The target is an anti-sigma factor antagonist from Bacillota, or possibly one domain of it: MSFQIEKFIEDKKVRIVPVGDLDIVNSKGFKDEVLKLMDENQEILIDGEKLDYMDSTGLGVLISLYKKAKSTNSKLRLTKLKPNIYKLLDITGLNNVFEII

The starting binder is a nanobody of 120 residues: QVQLVETGGGLVQAGGSLRLSCAASGNNSNPNIMGWFRQAPGKQRELVAAIVRSDVELYADSVKGRFTISRDNTKGSVYLQMNSLKPEDTAVYYCAAFAINPRNDIKTYWGRGTQVTVSS

This is the structural model for those sequences.
Amino acid sequence: MSFQIEKFIEDKKVRIVPVGDLDIVNSKGFKDEVLKLMDENQEILIDGEKLDYMDSTGLGVLISLYKKAKSTNSKLRLTKLKPNIYKLLDITGLNNVFEII
Amino acid sequence: QVQLVETGGGLVQAGGSLRLSCAASGNNSNPNIMGWFRQAPGKQRELVAAIVRSDVELYADSVKGRFTISRDNTKGSVYLQMNSLKPEDTAVYYCAAFAINPRNDIKTYWGRGTQVTVSS
């Protein structure tokens, strides 16, 4: 299954839906797209409903996006994380760093 | 299986410095994510710093600007340079490693911990 990014802009919010696996093959492309959206928008919601897998490369991207959002006072939130993704954040303590709604 | 061994803890006066080292050994001695956690008496264990692969670093707000995490992938070692230490930094410091395989299995490894005590 190819990786895809679905984007929905509503009332100054951007909801971003990564589809598939966030790994070394597609992580840079995903990072670059979200950074561009952060430059143009103040609120970013990453919706994990269609995110099946994330490795350490993908986690590094999320951390980089968090650091960028904090430095620019942008709002970054995560939602609808599948159990395997949420468990990764919980075990690493990053569930206390990211805003998960 | 990975074994983690912390060194470098001890007693230090406020304002001083310590350097913690963590050596990883075993069949998978180069985990994807390594970090330092700490636990003070009566408190929950908290993340201090993490490094993803060798290039993405994250710090707790309470230590940002004072602590630096680094990694030597050739030795499988991770380090925590702790400067401008405060009594509030007193805790047992644990090295941790997290290995993620392609099937979403997460293997977690913890060291035994090293005591850091900062006197006023």
């Amino acid at each position: 299954m190819s990786f895809q990014i679905e984007k929905f802009i509503e009332d100054k919010k951007v909801r971003i839906v990564p589809v598939g696996d966030l790994d070394i093959v597609n992580s840079k492309g995903f990072k670059d797209e979200v950074l561009k959206l952060m430059d143009e928008n103040q609120e970013i919601l990453i919706d994990g409903e269609k995110l099946d897998y994330m490795d350490s490369t993908g986690l590094g991207v999320l951390i980089s996006l968090y650091k960028k959002a904090k430095s620019t006072n942008s709002k970054l939130r995560l939602t609808k994380l599948k159990p395997n993704i949420y468990k990764l954040l919980d075990i690493t303590g990053l569930n206390n760093v990211f805003e998960i709604i | 299986q990975v074994q983690l061994v912390e060194t470098g803890g001890g007693l230090v006066q406020a304002g001083g410095s310590l350097r913690l080292s963590c050596a990883a050994s075993g069949n998978n001695s180069n985990p994807n994510i390594m970090g330092w956690f700490r636990q003070a008496p009566g408190k929950q264990r908290e993340l201090v710093a993490a490094i993803v692969r060798s290039d993405v670093e994250l710090y707790a707000d309470s230590v940002k600007g004072r602590f630096t995490i680094s990694r030597d992938n050739t030795k499988g070692s991770v380090y925590l340079q702790m400067n401008s230490l405060k009594p509030e930094d007193t805790a047992v410091y644990y090295c941790a490693a997290f290995a993620i395989n392609p099937r979403n299995d997460i293997k977690t490894y913890w060291g035994r911990g090293t005591q850091v005590t900062v006197s006023s």

Residues are numbered sequentially along each chain, not by an antibody scheme. The site spans the target's loop from D52 to D55, the helical stretch from S56 to K67, and a second, mostly helical stretch from N84 to V97. The nanobody initially lays CDR2 against the first helical stretch, while CDR3 reaches the loop and the hydrophobic L88 and I91.

All structures, and the effect of every mutation, are computed rather than measured. Each round mutates the baseline, meaning the best binder so far, and is compared with it.

## Round 1: N104K

N104K, in CDR3, performs on a par with the baseline in silico and is not kept. The asparagine packs against target Y53, which the lysine only grazes, and binder T108 loses its contact with target I91. Neither contact appears decisive here.

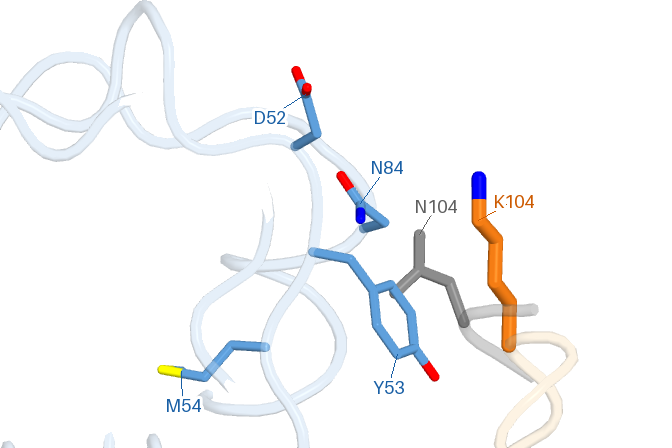
N104K beside target D52, Y53, M54 and N84, with the old side chain in gray, the new one in orange and target residues in blue. Here and below, any dashes link polar atoms that lie close in one sampled model; the description keeps to bonds found in a majority of the models.

## Round 2: I106Y

Another CDR3 mutation, I106Y, makes no appreciable difference in silico and is set aside. Isoleucine packs on target L88 and I91; tyrosine keeps L88, gives up I91 and hydrogen-bonds to the backbone of target M54. Elsewhere, binder N32 gains a hydrogen bond to target S56, and binder T108 leaves target I91. The polar gains may simply offset the lost packing.

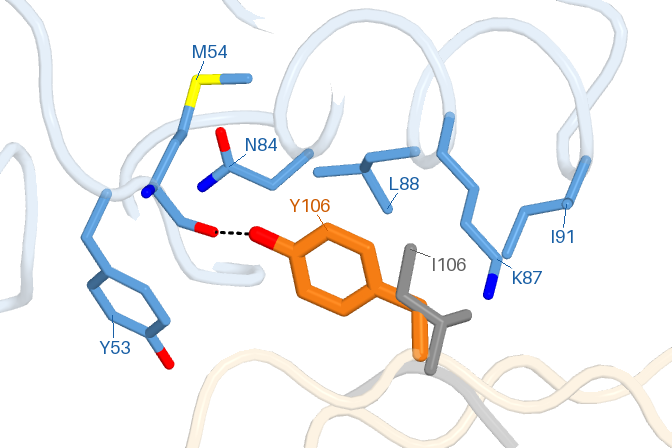
I106Y among target Y53, M54, N84, K87, L88 and I91.

## Round 3: N32D

With N32D in CDR1, the design outperforms the baseline in silico and replaces it. Asparagine only packs against target S56, whereas aspartate also hydrogen-bonds to it. A carboxylate is a good acceptor for a serine hydroxyl, which plausibly explains the gain at almost no change in size.

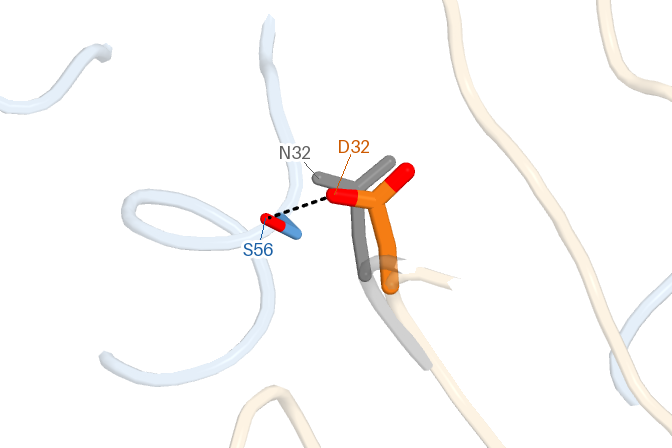
N32D next to target S56.

## Round 4: R53N

R53N, in CDR2, outperforms the baseline in silico and is carried forward. Arginine packs on target S56 and hydrogen-bonds to target T57. Asparagine drops the T57 bond but keeps the packing and forms hydrogen bonds to both the side chain and backbone of S56. A short amide, able to donate and accept, seems well matched to this exposed start of a helix.

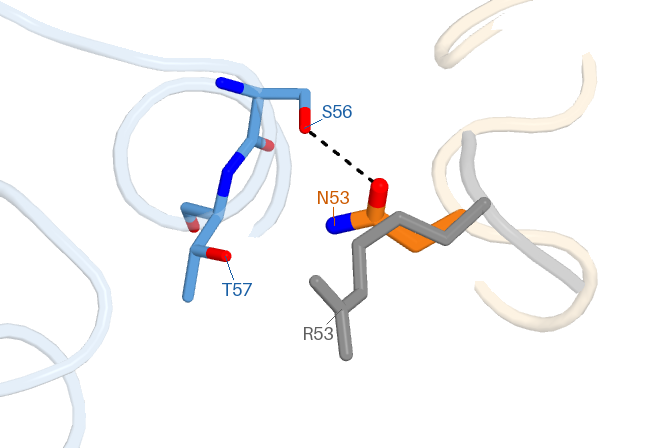
R53N with target S56 and T57.

## Round 5: I106V

Shortening the CDR3 side chain with I106V gives an even result in silico, so the baseline stands. Valine packs on target L88 and I91 just as isoleucine does, suggesting that the extra carbon contributes little.

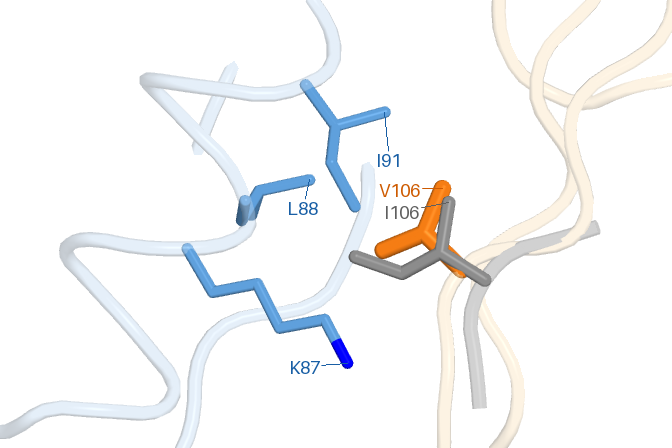
I106V against target K87, L88 and I91.

## Round 6: N53P

N53P underperforms in silico by a wide margin and is discarded. Proline still touches target S56 but makes neither of the asparagine's hydrogen bonds. The losses spread: binder D32 no longer bonds to target S56, binder V52 no longer packs on it, and binder V56 leaves target G60. Proline's constrained backbone may distort CDR2, in addition to removing the polar group.

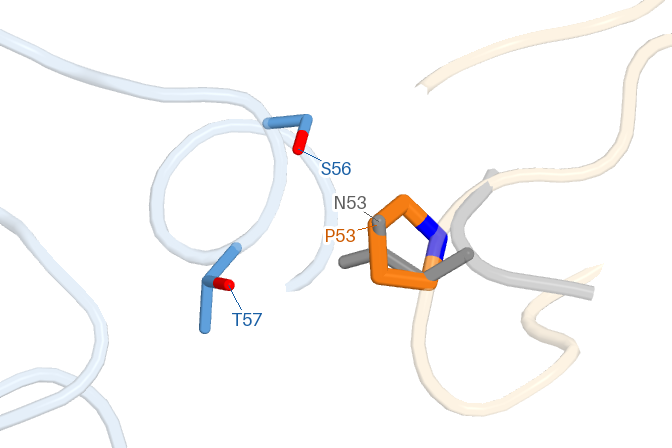
N53P near target S56 and T57.

## Round 7: N101L

The CDR3 mutation N101L outperforms the baseline in silico and is adopted. In these models, both asparagine and leucine make only glancing contact with target Y53. The change appears at binder N104, which gains hydrogen bonds to target N84 and the backbone of target M54. The benefit is therefore probably indirect, with leucine favoring a loop shape that positions N104.

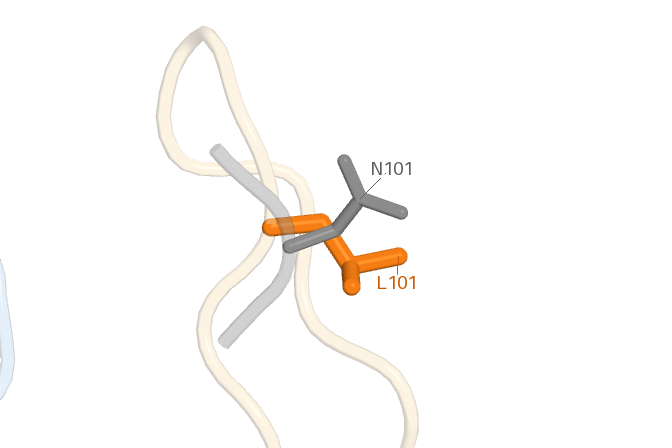
N101L, with no target residue close enough to be drawn.

## Round 8: F98I

F98I, at the base of CDR3, underperforms severely in silico and is dropped. Phenylalanine spans target I91 and T92, but isoleucine reaches only T92. Binder V52 picks up target L59 and I63, yet binder I33 loses target L59, binder L58 loses target Y66, and binder N53 loses its bond to the backbone of target S56. Such scattered changes suggest that the broad ring helps seat the whole nanobody.

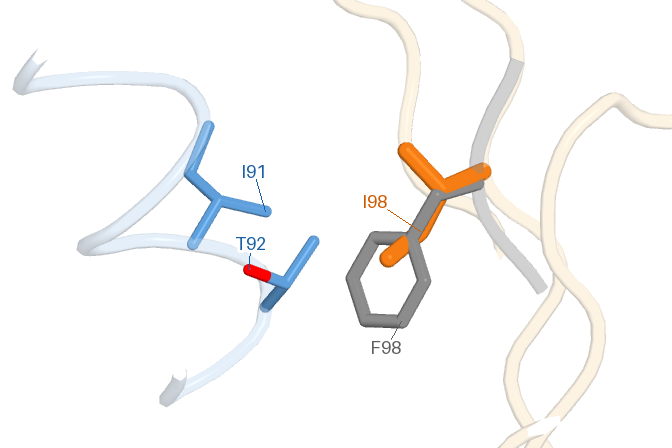
F98I facing target I91 and T92.

## Round 9: I106V

Applied to a baseline that now carries L101, I106V outperforms it in silico and is retained. Here isoleucine contacts target K87 as well as L88 and I91. Valine keeps only the two hydrophobic partners, and binder V52 gains packing on target I63. The contrast with round 5 suggests that the smaller side chain fits better once N101L has adjusted CDR3.

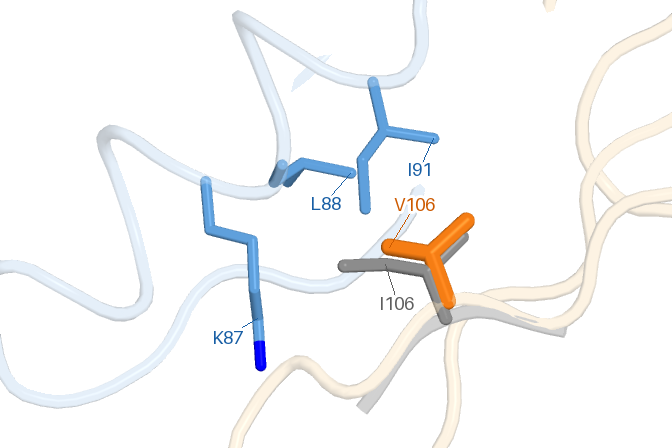
I106V alongside target K87, L88 and I91.

## Round 10: N53Y

The design with N53Y underperforms in silico, and asparagine stays. Tyrosine scarcely reaches target S56 and loses both hydrogen bonds to it, while binder V52 loses target I63. Its hydroxyl presumably lies too far out to replace the amide. As with arginine and proline, a residue that does not bond to S56 fares worse here.

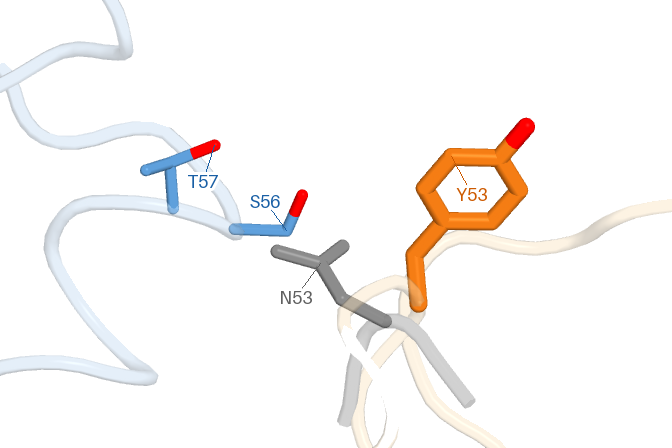
N53Y by target S56 and T57.

## Round 11: I100L

I100L, in CDR3, underperforms in silico and is not taken up. Both isomers pack on target D55, S56 and L88, and the only contact lost is between binder L58 and target L94. The contacts do not clearly explain the result, though isoleucine's branching near the backbone may suit the space better.

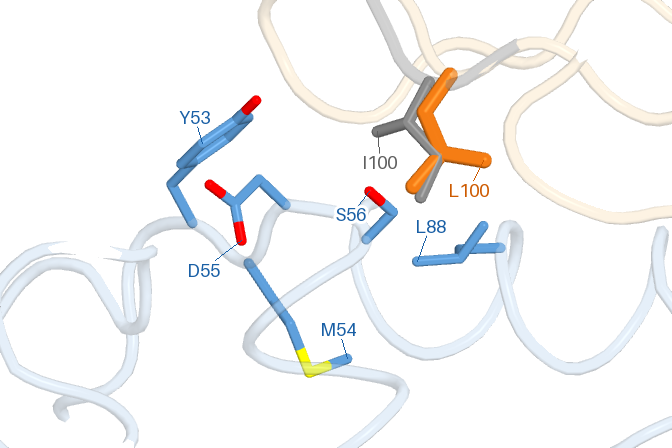
I100L amid target Y53, M54, D55, S56 and L88.

## Round 12: L58A

Trimming CDR2 with L58A yields a design that outperforms the baseline in silico and succeeds it. Leucine packs on target I63, Y66, L94 and V97, of which alanine keeps I63 and V97. Meanwhile the binder's framework residue L47 gains contacts with target G93 and L94. Removing bulk may let the framework settle closer, so that a neighbor takes over part of the hydrophobic patch.

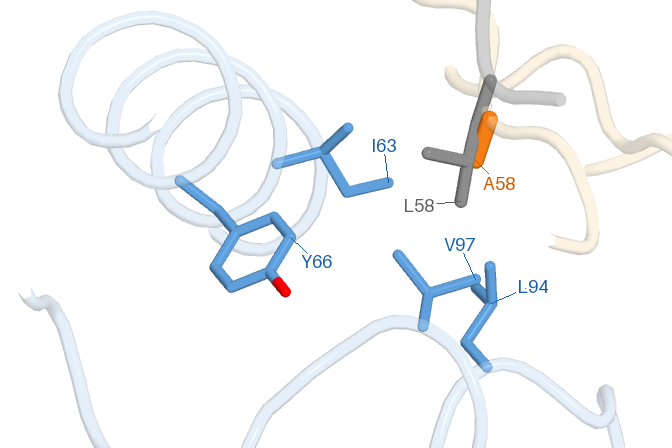
L58A opposite target I63, Y66, L94 and V97.

## Round 13: T108S

T108S, late in CDR3, is neutral in silico and is left out. Threonine and serine alike only brush target I91, so the missing methyl group has little packing to lose.

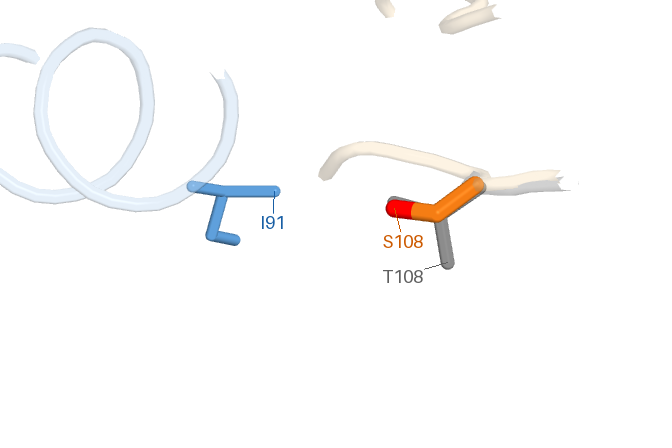
T108S near target I91.

## Round 14: V56T

In CDR2, V56T matches the baseline in silico without displacing it. Threonine has nearly the shape of valine and packs on the same target residues, G60 and I63. Its hydroxyl is tolerated but adds no hydrogen bond to the target.

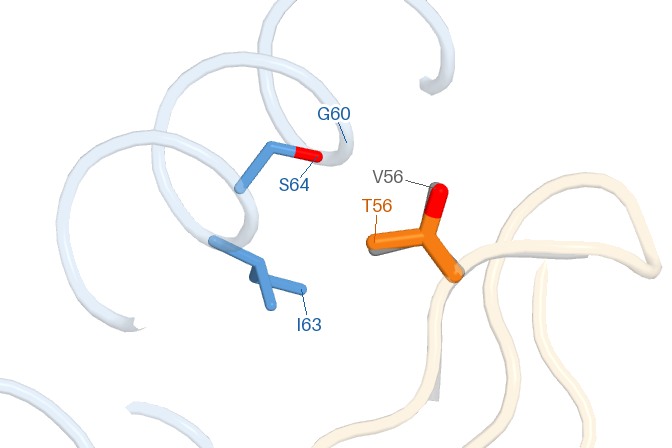
V56T over target G60, I63 and S64.

## Round 15: I100Y

I100Y underperforms in silico and is rejected. Tyrosine retains the packing on target D55, S56 and L88 and adds hydrogen bonds to the backbones of target M54 and S56; binder N53 also regains its bond to the S56 backbone. However, binder N104 loses its bonds to target M54 and N84, and binder V106 leaves target L88. The ring seems to displace its CDR3 neighbors. Since leucine also underperforms, this position probably depends on isoleucine's particular shape.

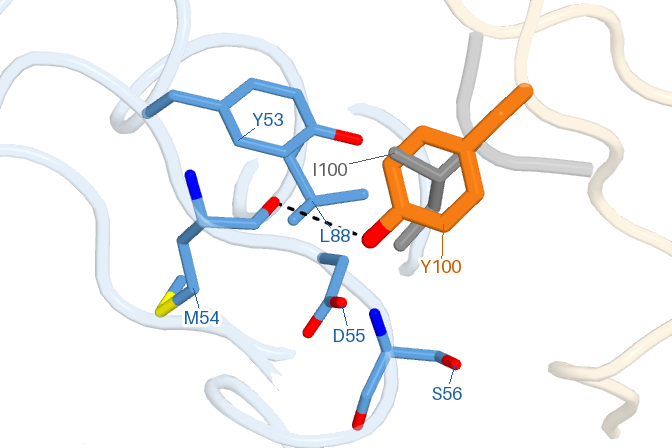
I100Y surrounded by target Y53, M54, D55, S56 and L88.

## Round 16: N28I

Performance in silico is essentially unchanged by N28I, in CDR1, and the baseline is kept. Neither residue makes a persistent contact with the target. Binder I33 gains packing on target T92, with no evident benefit.

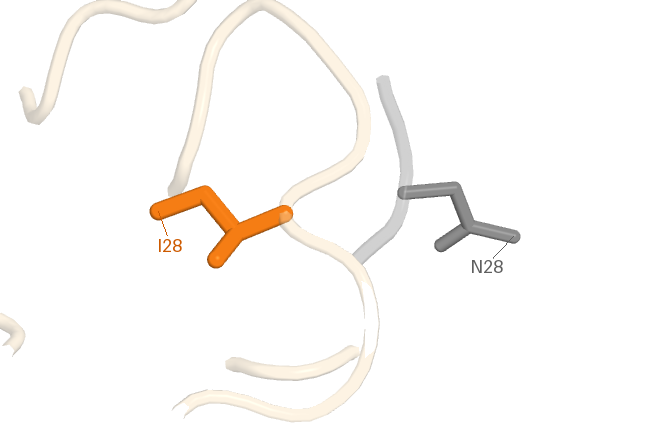
N28I, with no target residue near enough to be shown.

## The final design

The best design is the baseline from round 12, carrying N32D, R53N, L58A, N101L and I106V: QVQLVETGGGLVQAGGSLRLSCAASGNNSNPDIMGWFRQAPGKQRELVAAIVNSDVEAYADSVKGRFTISRDNTKGSVYLQMNSLKPEDTAVYYCAAFAILPRNDVKTYWGRGTQVTVSS

It far outperforms the starting nanobody in silico, and its interface is predicted with confidence. The model includes a salt bridge between binder D105 and target K87. Binder N53 only packs on target S56 in this model, so its earlier hydrogen bonds should not be regarded as fixed features.

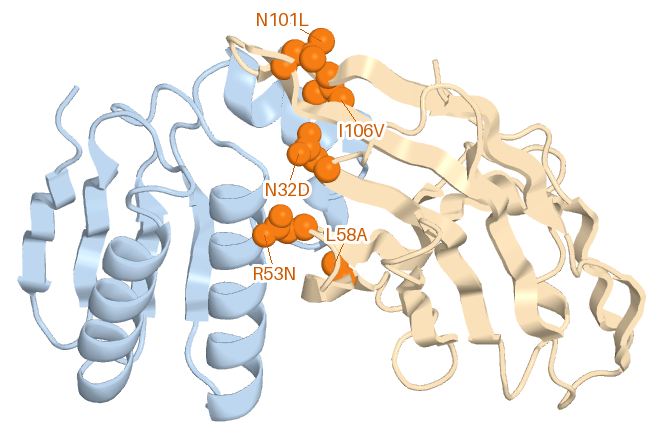
The final complex, with the target in pale blue, the binder in pale orange and the side chains that differ from the start as orange spheres.

## What the target wants from a binder

Around target S56, the predictions favor short polar side chains: aspartate at binder position 32 and asparagine at 53. At the target's M54 backbone and N84, they favor hydrogen bonds from binder N104, apparently supported by leucine at 101.

The hydrophobic surface calls for closely fitted shapes. The predictions favor binder F98 over target I91 and T92, binder I100 between target D55, S56 and L88, and, once L101 is present, binder V106 against target L88 and I91. Near target I63 and V97 they favor a small alanine at binder position 58, with binder L47 covering target G93 and L94. Binder positions 28, 56 and 108 tolerate the one substitution tried at each.

The changes to avoid, on these predictions, are above all proline at binder position 53 and replacing the ring at 98 with isoleucine, followed by long or bulky residues at 53 and leucine or tyrosine at 100. New hydrogen bonds do not guarantee a better design when neighboring contacts are lost, and a mutation that is neutral in one background can help in another.